# An antibody Fv against the SORL domain of desulfoferrodoxin

The surface covered by this antibody was a patch of strands and loops beside a short helix, where acidic side chains lay among aromatic ones. It belonged to the superoxide reductase-like (SORL) domain of a desulfoferrodoxin from Clostridia.

Target sequence: MLPSLSALFGVPIEKLLAGNLPTSFLEGNMKKSKYFICPHCGNLTLTTGDASITCCGRSLEPMTAKKAEESEKFHVEVIENDWFLTTDHPMEKENYISFVAFATGDKVQLYKQYPEWDLQLRIPKRGHGTLFWYSTTKGFFYQYL

Starting Fv: VH: QVQLVQSGAEVKKPGSSVKVSCKASGGTISYTLVSWVRQAPGQGLEWMGWIRPITGSTNYAQKFQGRVIITADESSNTAYMELNSLKSEDTAVYYCAKKNYEFSEEIGRMKPHGGEIWGQGTMVTVSS VL: DIVLTQTPLSLPVSLGDQASISCRSSQSLVDSWGNPRLHWYLQKPGQSPKLLIYKVSNRASGVPDRFSGSGSGTDFTLKISRVEAEDLGVYFCSQTDYGRRYTFGAGTKLELK

The predicted pose of the binder on its target:
């Protein structure tokens, strides 16, 4: 029975018996989601854990987000119970932010963005989390909210 | 089409204040910055400040810090610029300006229309 | 406090001429994203200014393709390939400091010889 529980939870039996479970196993933590962008078609794939992703005949690797420097961060203002987000990053036909994601422990809010549209987002302020965003020219970034 | 209509010309005495209004029609002021720019007779353009009406946040040119107050009333779709302690050098045409936006039914969001919308200008004359 | 210096201040032309107007910034306008926030406006007599070129080289809606903008760092140029009568007026460059504070150049008057 014990080996079956280890296989069911995907955790070595030794950790179950020692009472030491990986943090990710016990926490539904969407901050640890994986993001993949197809370089051919721009398709975004989000996974809750490790996965093998293929798009347009290519095996994709999860992106590693760079921490935004102060001058790169989204501007954040508070409106009642919401964050209001803006950016200095261009939103031009071939140089724009294609998506913004706000991840907390149990939720990812994904906001598709379009070229030639100003980026202005009003996001419910429901606890602290990680803001992720993808620049088509500069790559994948994060900042804490 | 979005338009900005400003209040009428004013004649003021030195030391007094003026409050110029800028009402939007055919669109909202809520999400874009509303800037105020002045132009003295025969002179160039001078930026005074902006407001983001939805948040109420402002930024003022250093020259006007402490004398200018920019506000917005979303319910009346109107921005205001108040300039205090007027001097003869404040004689100018005062403009409001904002980005042009329209609602896209296809995506359910405000879409940039390109360019900017400027008010017609308000002449403020300060003379003793 | 970024200063924009326009040259020339007056540019007499004949219709059909090429025209070139310079704007020099006291500081580099390149932001963290490499995208200068330098814009051009045209003000015709008795009218409000109108946005002509935004972010160095992008024409505003309805602006003819005879207008072009270029430049980087501290040096920027507006060119008119063939001046028409409707192009006469005063041209201003402007900038925003990462969308925070704006400044204007003194203006260049494009006028008939």
């Amino acid at each position: 029975m014990l080996p079956s529980l280890s296989a069911l939870f995907g955790v070595p039996i030794e950790k179950l018996l020692a009472g030491n479970l990986p943090t990710s196993f016990l926490e539904g933590n969407m901050k640890k989601s994986k993001y993949f962008i197809c370089p051919h078609c721009g398709n975004l794939t989000l996974t809750t854990g490790d996965a093998s992703i293929t798009c347009c005949g290519r095996s994709l690797e999860p992106m590693t987000a760079k921490k935004a420097e102060e001058s790169e961060k989204f501007h954040v203002e508070v409106i009642e119970n919401d964050w209001f987000l803006t950016t200095d990053h261009p939103m031009e036909k071939e140089n724009y932010i294609s998506f913004v994601a706000f991840a907390t422990g149990d939720k990812v809010q994904l906001y598709k963005q379009y070229p030639e549209w100003d980026l202005q987002l009003r996001i419910p302020k429901r606890g602290h989390g990680t803001l992720f965003w993808y620049s088509t020219t500069k790559g994948f970034f994060y900042q804490y909210l | 089409q979005v338009q900005l209509v400003q209040s009428g010309a004013e004649v003021k005495k030195p030391g007094s204040s003026v409050k110029v209004s800028c009402k939007a029609s055919g669109g909202t002021i809520s999400y874009t910055l509303v800037s105020w720019v002045r132009q003295a007779p025969g002179q160039g353009l001078e930026w005074m400040g902006w407001i983001r009406p939805i948040t109420g946040s402002t930024n003022y040119a250093q020259k006007f810090q402490g004398r200018v107050i920019i506000t917005a009333d979303e319910s009346s779709n109107t921005a205001y610029m108040e300039l205090n302690s007027l001097k003869s050098e404040d004689t100018a045409v005062y403009y409001c300006a904002k980005k042009n936006y329209e609602f896209s039914e296809e995506i359910g969001r405000m879409k940039p229309h390109g360019g900017e919308i400027w008010g017609q200008g308000t002449m403020v004359t300060v003379s003793s | 406090d970024i200063v924009l210096t326009q040259t020339p201040l007056s540019l007499p032309v004949s219709l059909g001429d090429q025209a070139s107007i310079s704007c020099r910034s006291s500081q580099s306008l390149v932001d963290s994203w490499g995208n200068p926030r330098l814009h051009w406006y045209l003000q015709k007599p008795g009218q409000s200014p109108k946005l002509l070129i935004y972010k160095v080289s992008n024409r505003a809606s309805g602006v003819p393709d005879r207008f072009s903008g270029s430049g980087s760092g501290t040096d920027f140029t507006l060119k008119i390939s063939r001046v028409e009568a409707e192009d006469l007026g005063v041209y201003f460059c402007s900038q925003t400091d990462y969308g925070r504070r704006y400044t204007f150049g003194a203006g260049t008057k494009l006028e008939l010889k």

Residues are numbered sequentially along each chain, not by an antibody convention. At the start, CDR-H2 covered target E77, I79 and F84, and CDR-H3 lay along the target loop bearing W117 and D118. Light-chain W33 nestled among target E72, D88, H89, P90, K138 and F141.

All structures and outcomes here were computed, and none was tested by experiment. Each mutant was made from, and compared with, the best design so far, called the template.

## 1. Heavy-chain Y31F

The heavy-chain Y31F mutant ranked level with the template, which was kept. In CDR-H1, the tyrosine had rested against target F84, whereas the phenylalanine made a backbone hydrogen bond to target Q120. Light-chain S32 also lost its hydrogen bond to target S71. The tyrosine hydroxyl appeared dispensable.

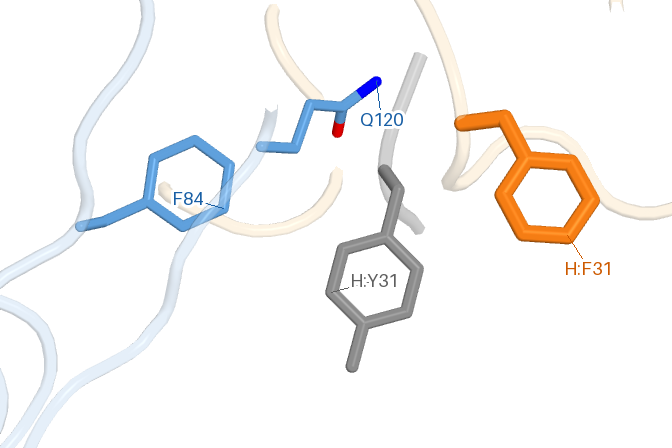
Heavy-chain Y31F, with the old side chain in gray, the new one in orange, and target F84 and Q120 in blue. The close-ups each come from a single predicted structure, whose polar contacts are dashed; the text follows the consensus of the predictions, so the two can differ.

## 2. Heavy-chain M110V

Heavy-chain M110V was predicted to stabilize the complex, and this mutant became the template. The CDR-H3 methionine had only grazed target W117, but the valine formed a main-chain to main-chain hydrogen bond with target D118. Beta-branched residues favor an extended backbone, which may have encouraged this pairing. The gain came although heavy-chain K99 lost its salt bridge to D118, heavy-chain Y101 its hydrogen bond there, and heavy-chain I54 its contact with target I79.

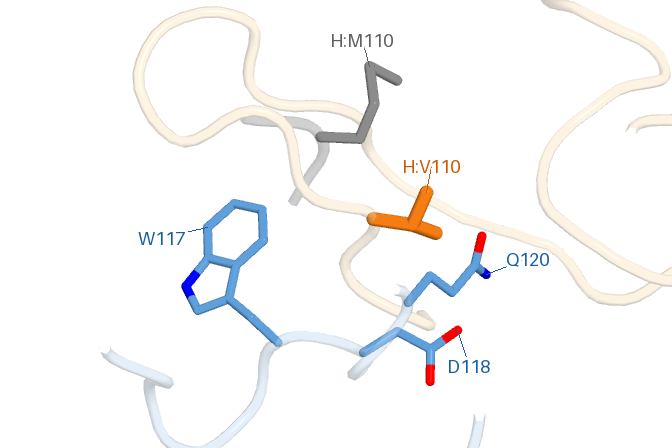
Heavy-chain M110V beside target W117, D118 and Q120.

## 3. Heavy-chain S57A

The heavy-chain S57A swap brought a predicted gain and was carried forward. In CDR-H2, the serine's hydrogen bond to target E77 gave way to simple packing by alanine. Heavy-chain R52 also settled against E77, while heavy-chain T55 drew away from target I79. Because the glutamate had other polar partners, a closer fit may have been worth more than the serine's bond.

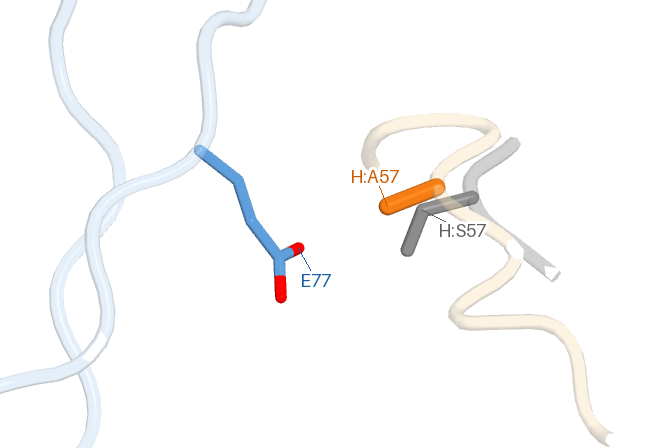
Heavy-chain S57A beside target E77.

## 4. Heavy-chain T55A

Heavy-chain T55A ranked lower and was set aside. This CDR-H2 threonine had hydrogen-bonded to target E77 and lain against both E77 and F84. Alanine touched target E77 and I79 but gave up the bond and the aromatic contact, and heavy-chain R109 lost a hydrogen bond to target Q113. Unlike the nearby serine, the threonine seemed to earn its place, perhaps by combining polar and nonpolar contacts.

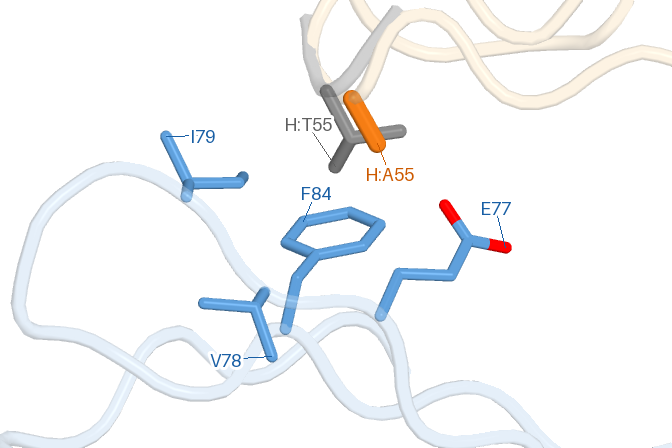
Heavy-chain T55A with target E77, V78, I79 and F84.

## 5. Light-chain S32A

Light-chain S32A left the ranking essentially unchanged, so the template stood. The CDR-L1 serine had touched target S71 and hydrogen-bonded to it. Alanine lay against target S71 and E72, and heavy-chain V110 gained contact with target D118. Either the bond was worth little or the new packing offset its loss.

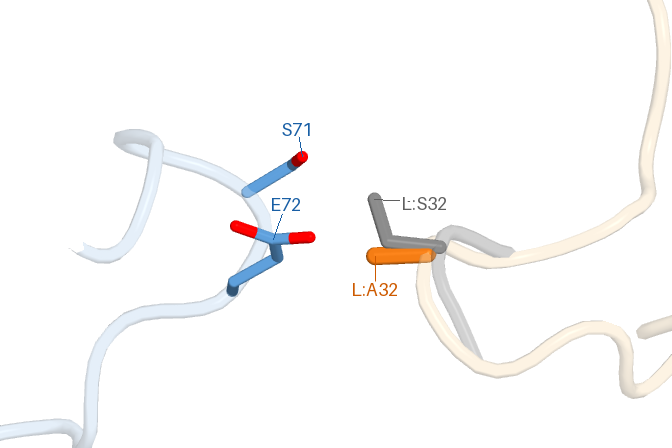
Light-chain S32A next to target S71 and E72.

## 6. Light-chain R100L

The light-chain R100L swap was predicted to destabilize the complex and was not kept. From CDR-L3, arginine had formed a salt bridge with target D88 and a hydrogen bond to the backbone of target T87. Leucine, whose side chain can do neither, scarcely reached D88. Added packing of heavy-chain V110 against target D118 evidently did not compensate.

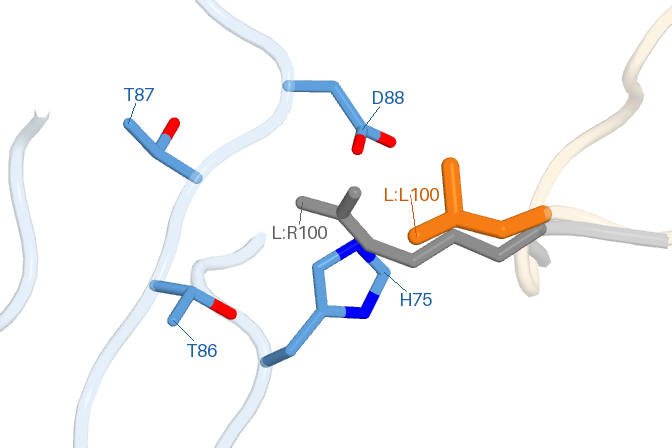
Light-chain R100L with target H75, T86, T87 and D88.

## 7. Light-chain Y102I

The light-chain Y102I mutant ranked higher and became the template. Neither residue at this CDR-L3 position kept a steady hold on the target. Elsewhere, light-chain R100 came to rest against target H75, and heavy-chain V110 against target D118. The effect was presumably indirect, perhaps through a change in how the loops were seated.

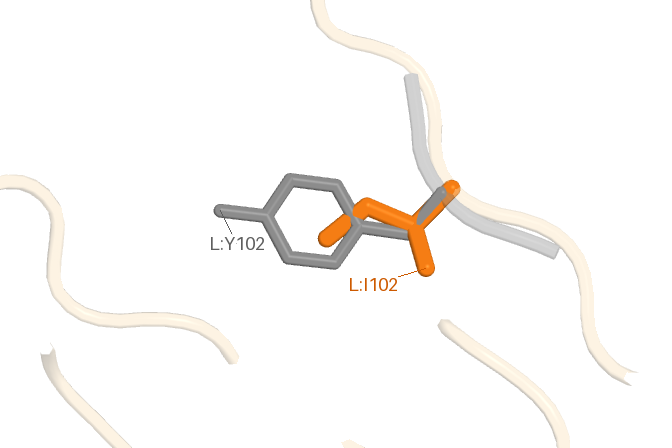
Light-chain Y102I, with no target residue near enough to draw.

## 8. Light-chain N35S

A predicted gain followed light-chain N35S, which joined the template. The CDR-L1 asparagine had leaned on target P90, whereas the shorter serine made no lasting contact. New packing appeared in CDR-H3, where heavy-chain Y101, V110 and P112 met target D118, Q120 and W117, respectively. Trimming a light-chain contact may have let the heavy chain sit closer.

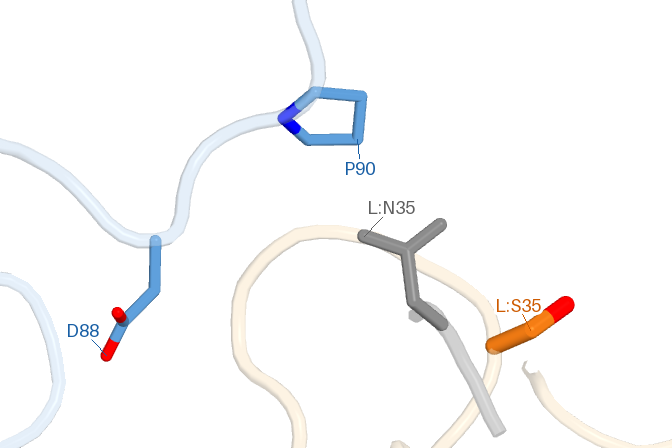
Light-chain N35S near target D88 and P90.

## 9. Heavy-chain P112K

Heavy-chain P112K was predicted to be neutral and was not adopted. The CDR-H3 proline had rested on target W117. Lysine touched target M91, W117 and D118, hydrogen-bonded to the M91 backbone, and paired its own backbone with that of target E116. However, heavy-chain S104 and K111 both lost contact with W117, so the additions and losses may have cancelled.

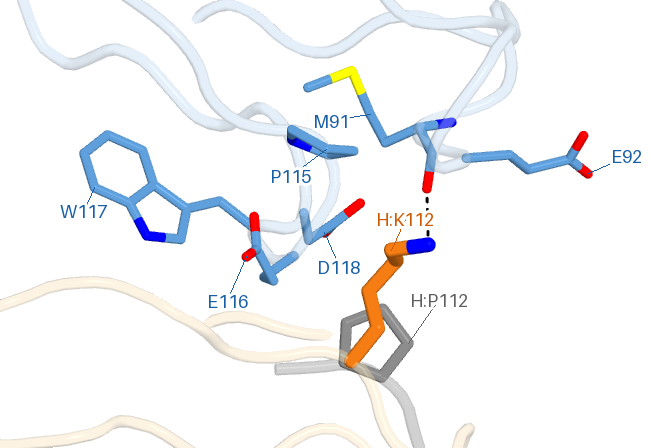
Heavy-chain P112K among target M91, E92, P115, E116, W117 and D118.

## 10. Heavy-chain G114P

With heavy-chain G114P the ranking held steady, and the template was retained. Neither residue engaged the target consistently. This part of CDR-H3 apparently tolerated both flexible glycine and rigid proline.

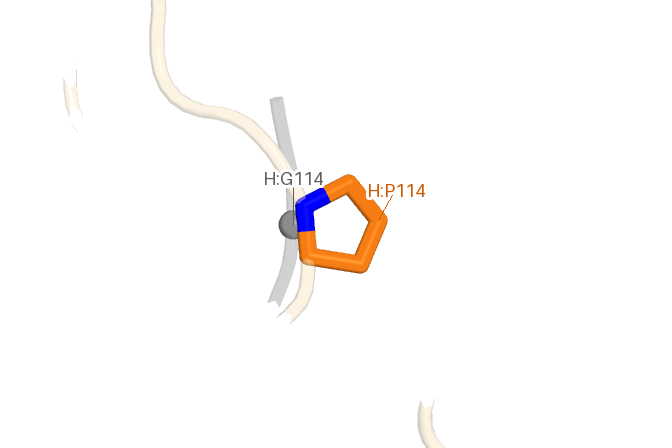
Heavy-chain G114P, with no target residue within drawing range.

## 11. Light-chain G99Y

Light-chain G99Y gave neither a predicted gain nor a loss, and glycine stayed. Like the glycine, the tyrosine found no steady partner on the target, although its CDR-L3 neighbor, light-chain Y98, picked up a contact with target E70. There seemed to be room for a ring but little use for one.

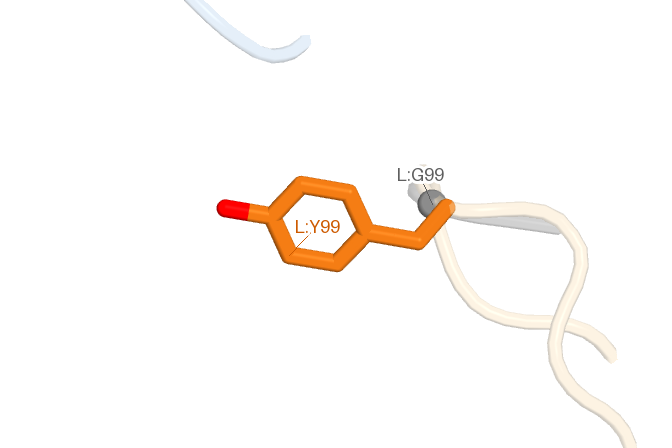
Light-chain G99Y, with no target residue close enough to show.

## 12. Light-chain R100G

The light-chain R100G mutant ranked far lower and was discarded. In this template, arginine had hydrogen-bonded to target H75 and T86, lain against H75, and formed the salt bridge with target D88. Glycine kept none of this. Heavy-chain Y101, V110 and P112 also lost the packing gained in mutant 8, though heavy-chain K111 met target E116. Together with the leucine result, this suggested a need for a long, positively charged hydrogen-bond donor; glycine may also have loosened the loop.

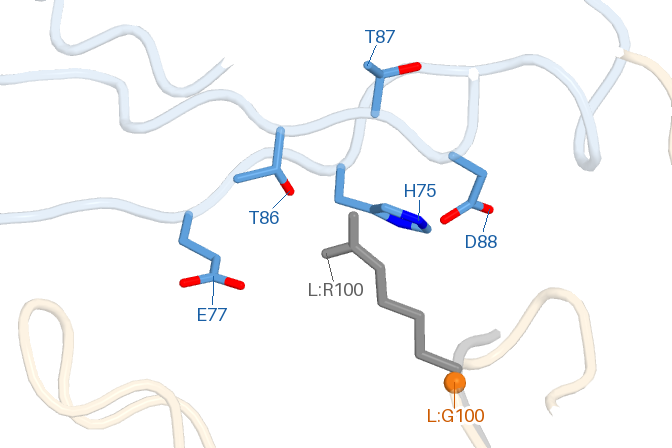
Light-chain R100G with target H75, E77, T86, T87 and D88.

## 13. Light-chain Y98V

Light-chain Y98V caused a large predicted loss, leaving the template in place. The CDR-L3 tyrosine had reached target S71 in the helix, while valine made no steady contact. Heavy-chain Y101, V110 and P112 again lost packing on target D118, Q120 and W117. New contacts of heavy-chain K111 with target E116, and light-chain S32 with target S71, did not make up for it. The ring may have braced the orientation of the whole Fv.

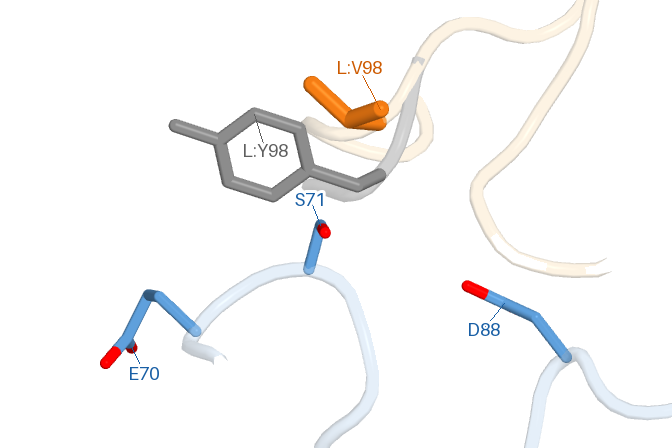
Light-chain Y98V near target E70, S71 and D88.

## 14. Heavy-chain Y31L

Heavy-chain Y31L was predicted to destabilize the complex and was dropped. Both residues made the same backbone hydrogen bond to target Q120, so the direct contacts did not explain the result. Heavy-chain Y101 and V110 lost packing on target D118 and Q120, respectively, while heavy-chain K111 gained it on target E116. Since phenylalanine had been tolerated in an earlier template, an aromatic ring here may have supported CDR-H3.

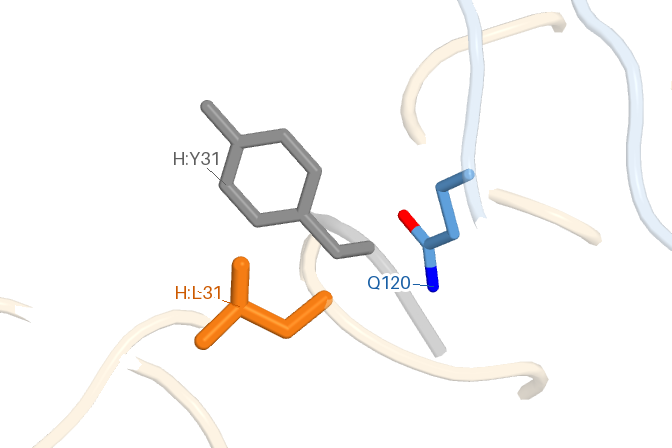
Heavy-chain Y31L beside target Q120.

## The final design and what the target wants

The best design was mutant 8, which ranked far higher than the start and had a confidently predicted interface. It carried heavy-chain S57A and M110V with light-chain N35S and Y102I.

Final Fv: VH: QVQLVQSGAEVKKPGSSVKVSCKASGGTISYTLVSWVRQAPGQGLEWMGWIRPITGATNYAQKFQGRVIITADESSNTAYMELNSLKSEDTAVYYCAKKNYEFSEEIGRVKPHGGEIWGQGTMVTVSS VL: DIVLTQTPLSLPVSLGDQASISCRSSQSLVDSWGSPRLHWYLQKPGQSPKLLIYKVSNRASGVPDRFSGSGSGTDFTLKISRVEAEDLGVYFCSQTDYGRRITFGAGTKLELK

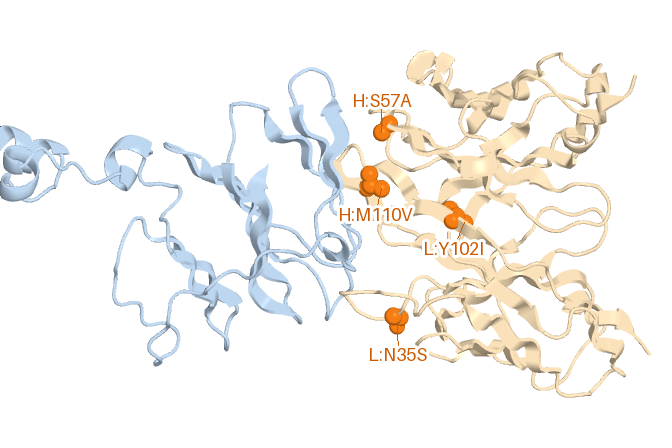
The final complex, with the target in pale blue, the binder in pale orange, and side chains that differ from the start as orange spheres.

On the light chain, the predictions favored arginine at 100, facing target H75, T86 and D88, and a large ring at 98, against target S71. Light-chain R37 also paired with D88, and W33 kept its broad packing, though neither was varied.

On the heavy chain, they favored threonine at 55 and alanine at 57, beside the salt bridge from R52 to target E77, and an aromatic residue at 31. Valine suited position 110, pairing its backbone with target D118 while the surrounding CDR-H3 residues wrapped target W117.

The swaps to avoid were those that removed the light-chain R100 charge, the heavy-chain T55 hydroxyl and methyl, or the rings at light-chain 98 and heavy-chain 31. Added bulk brought no predicted benefit where it was tried. Every predicted gain came from a smaller side chain, at a position where trimming seemed to let other residues fit the target better.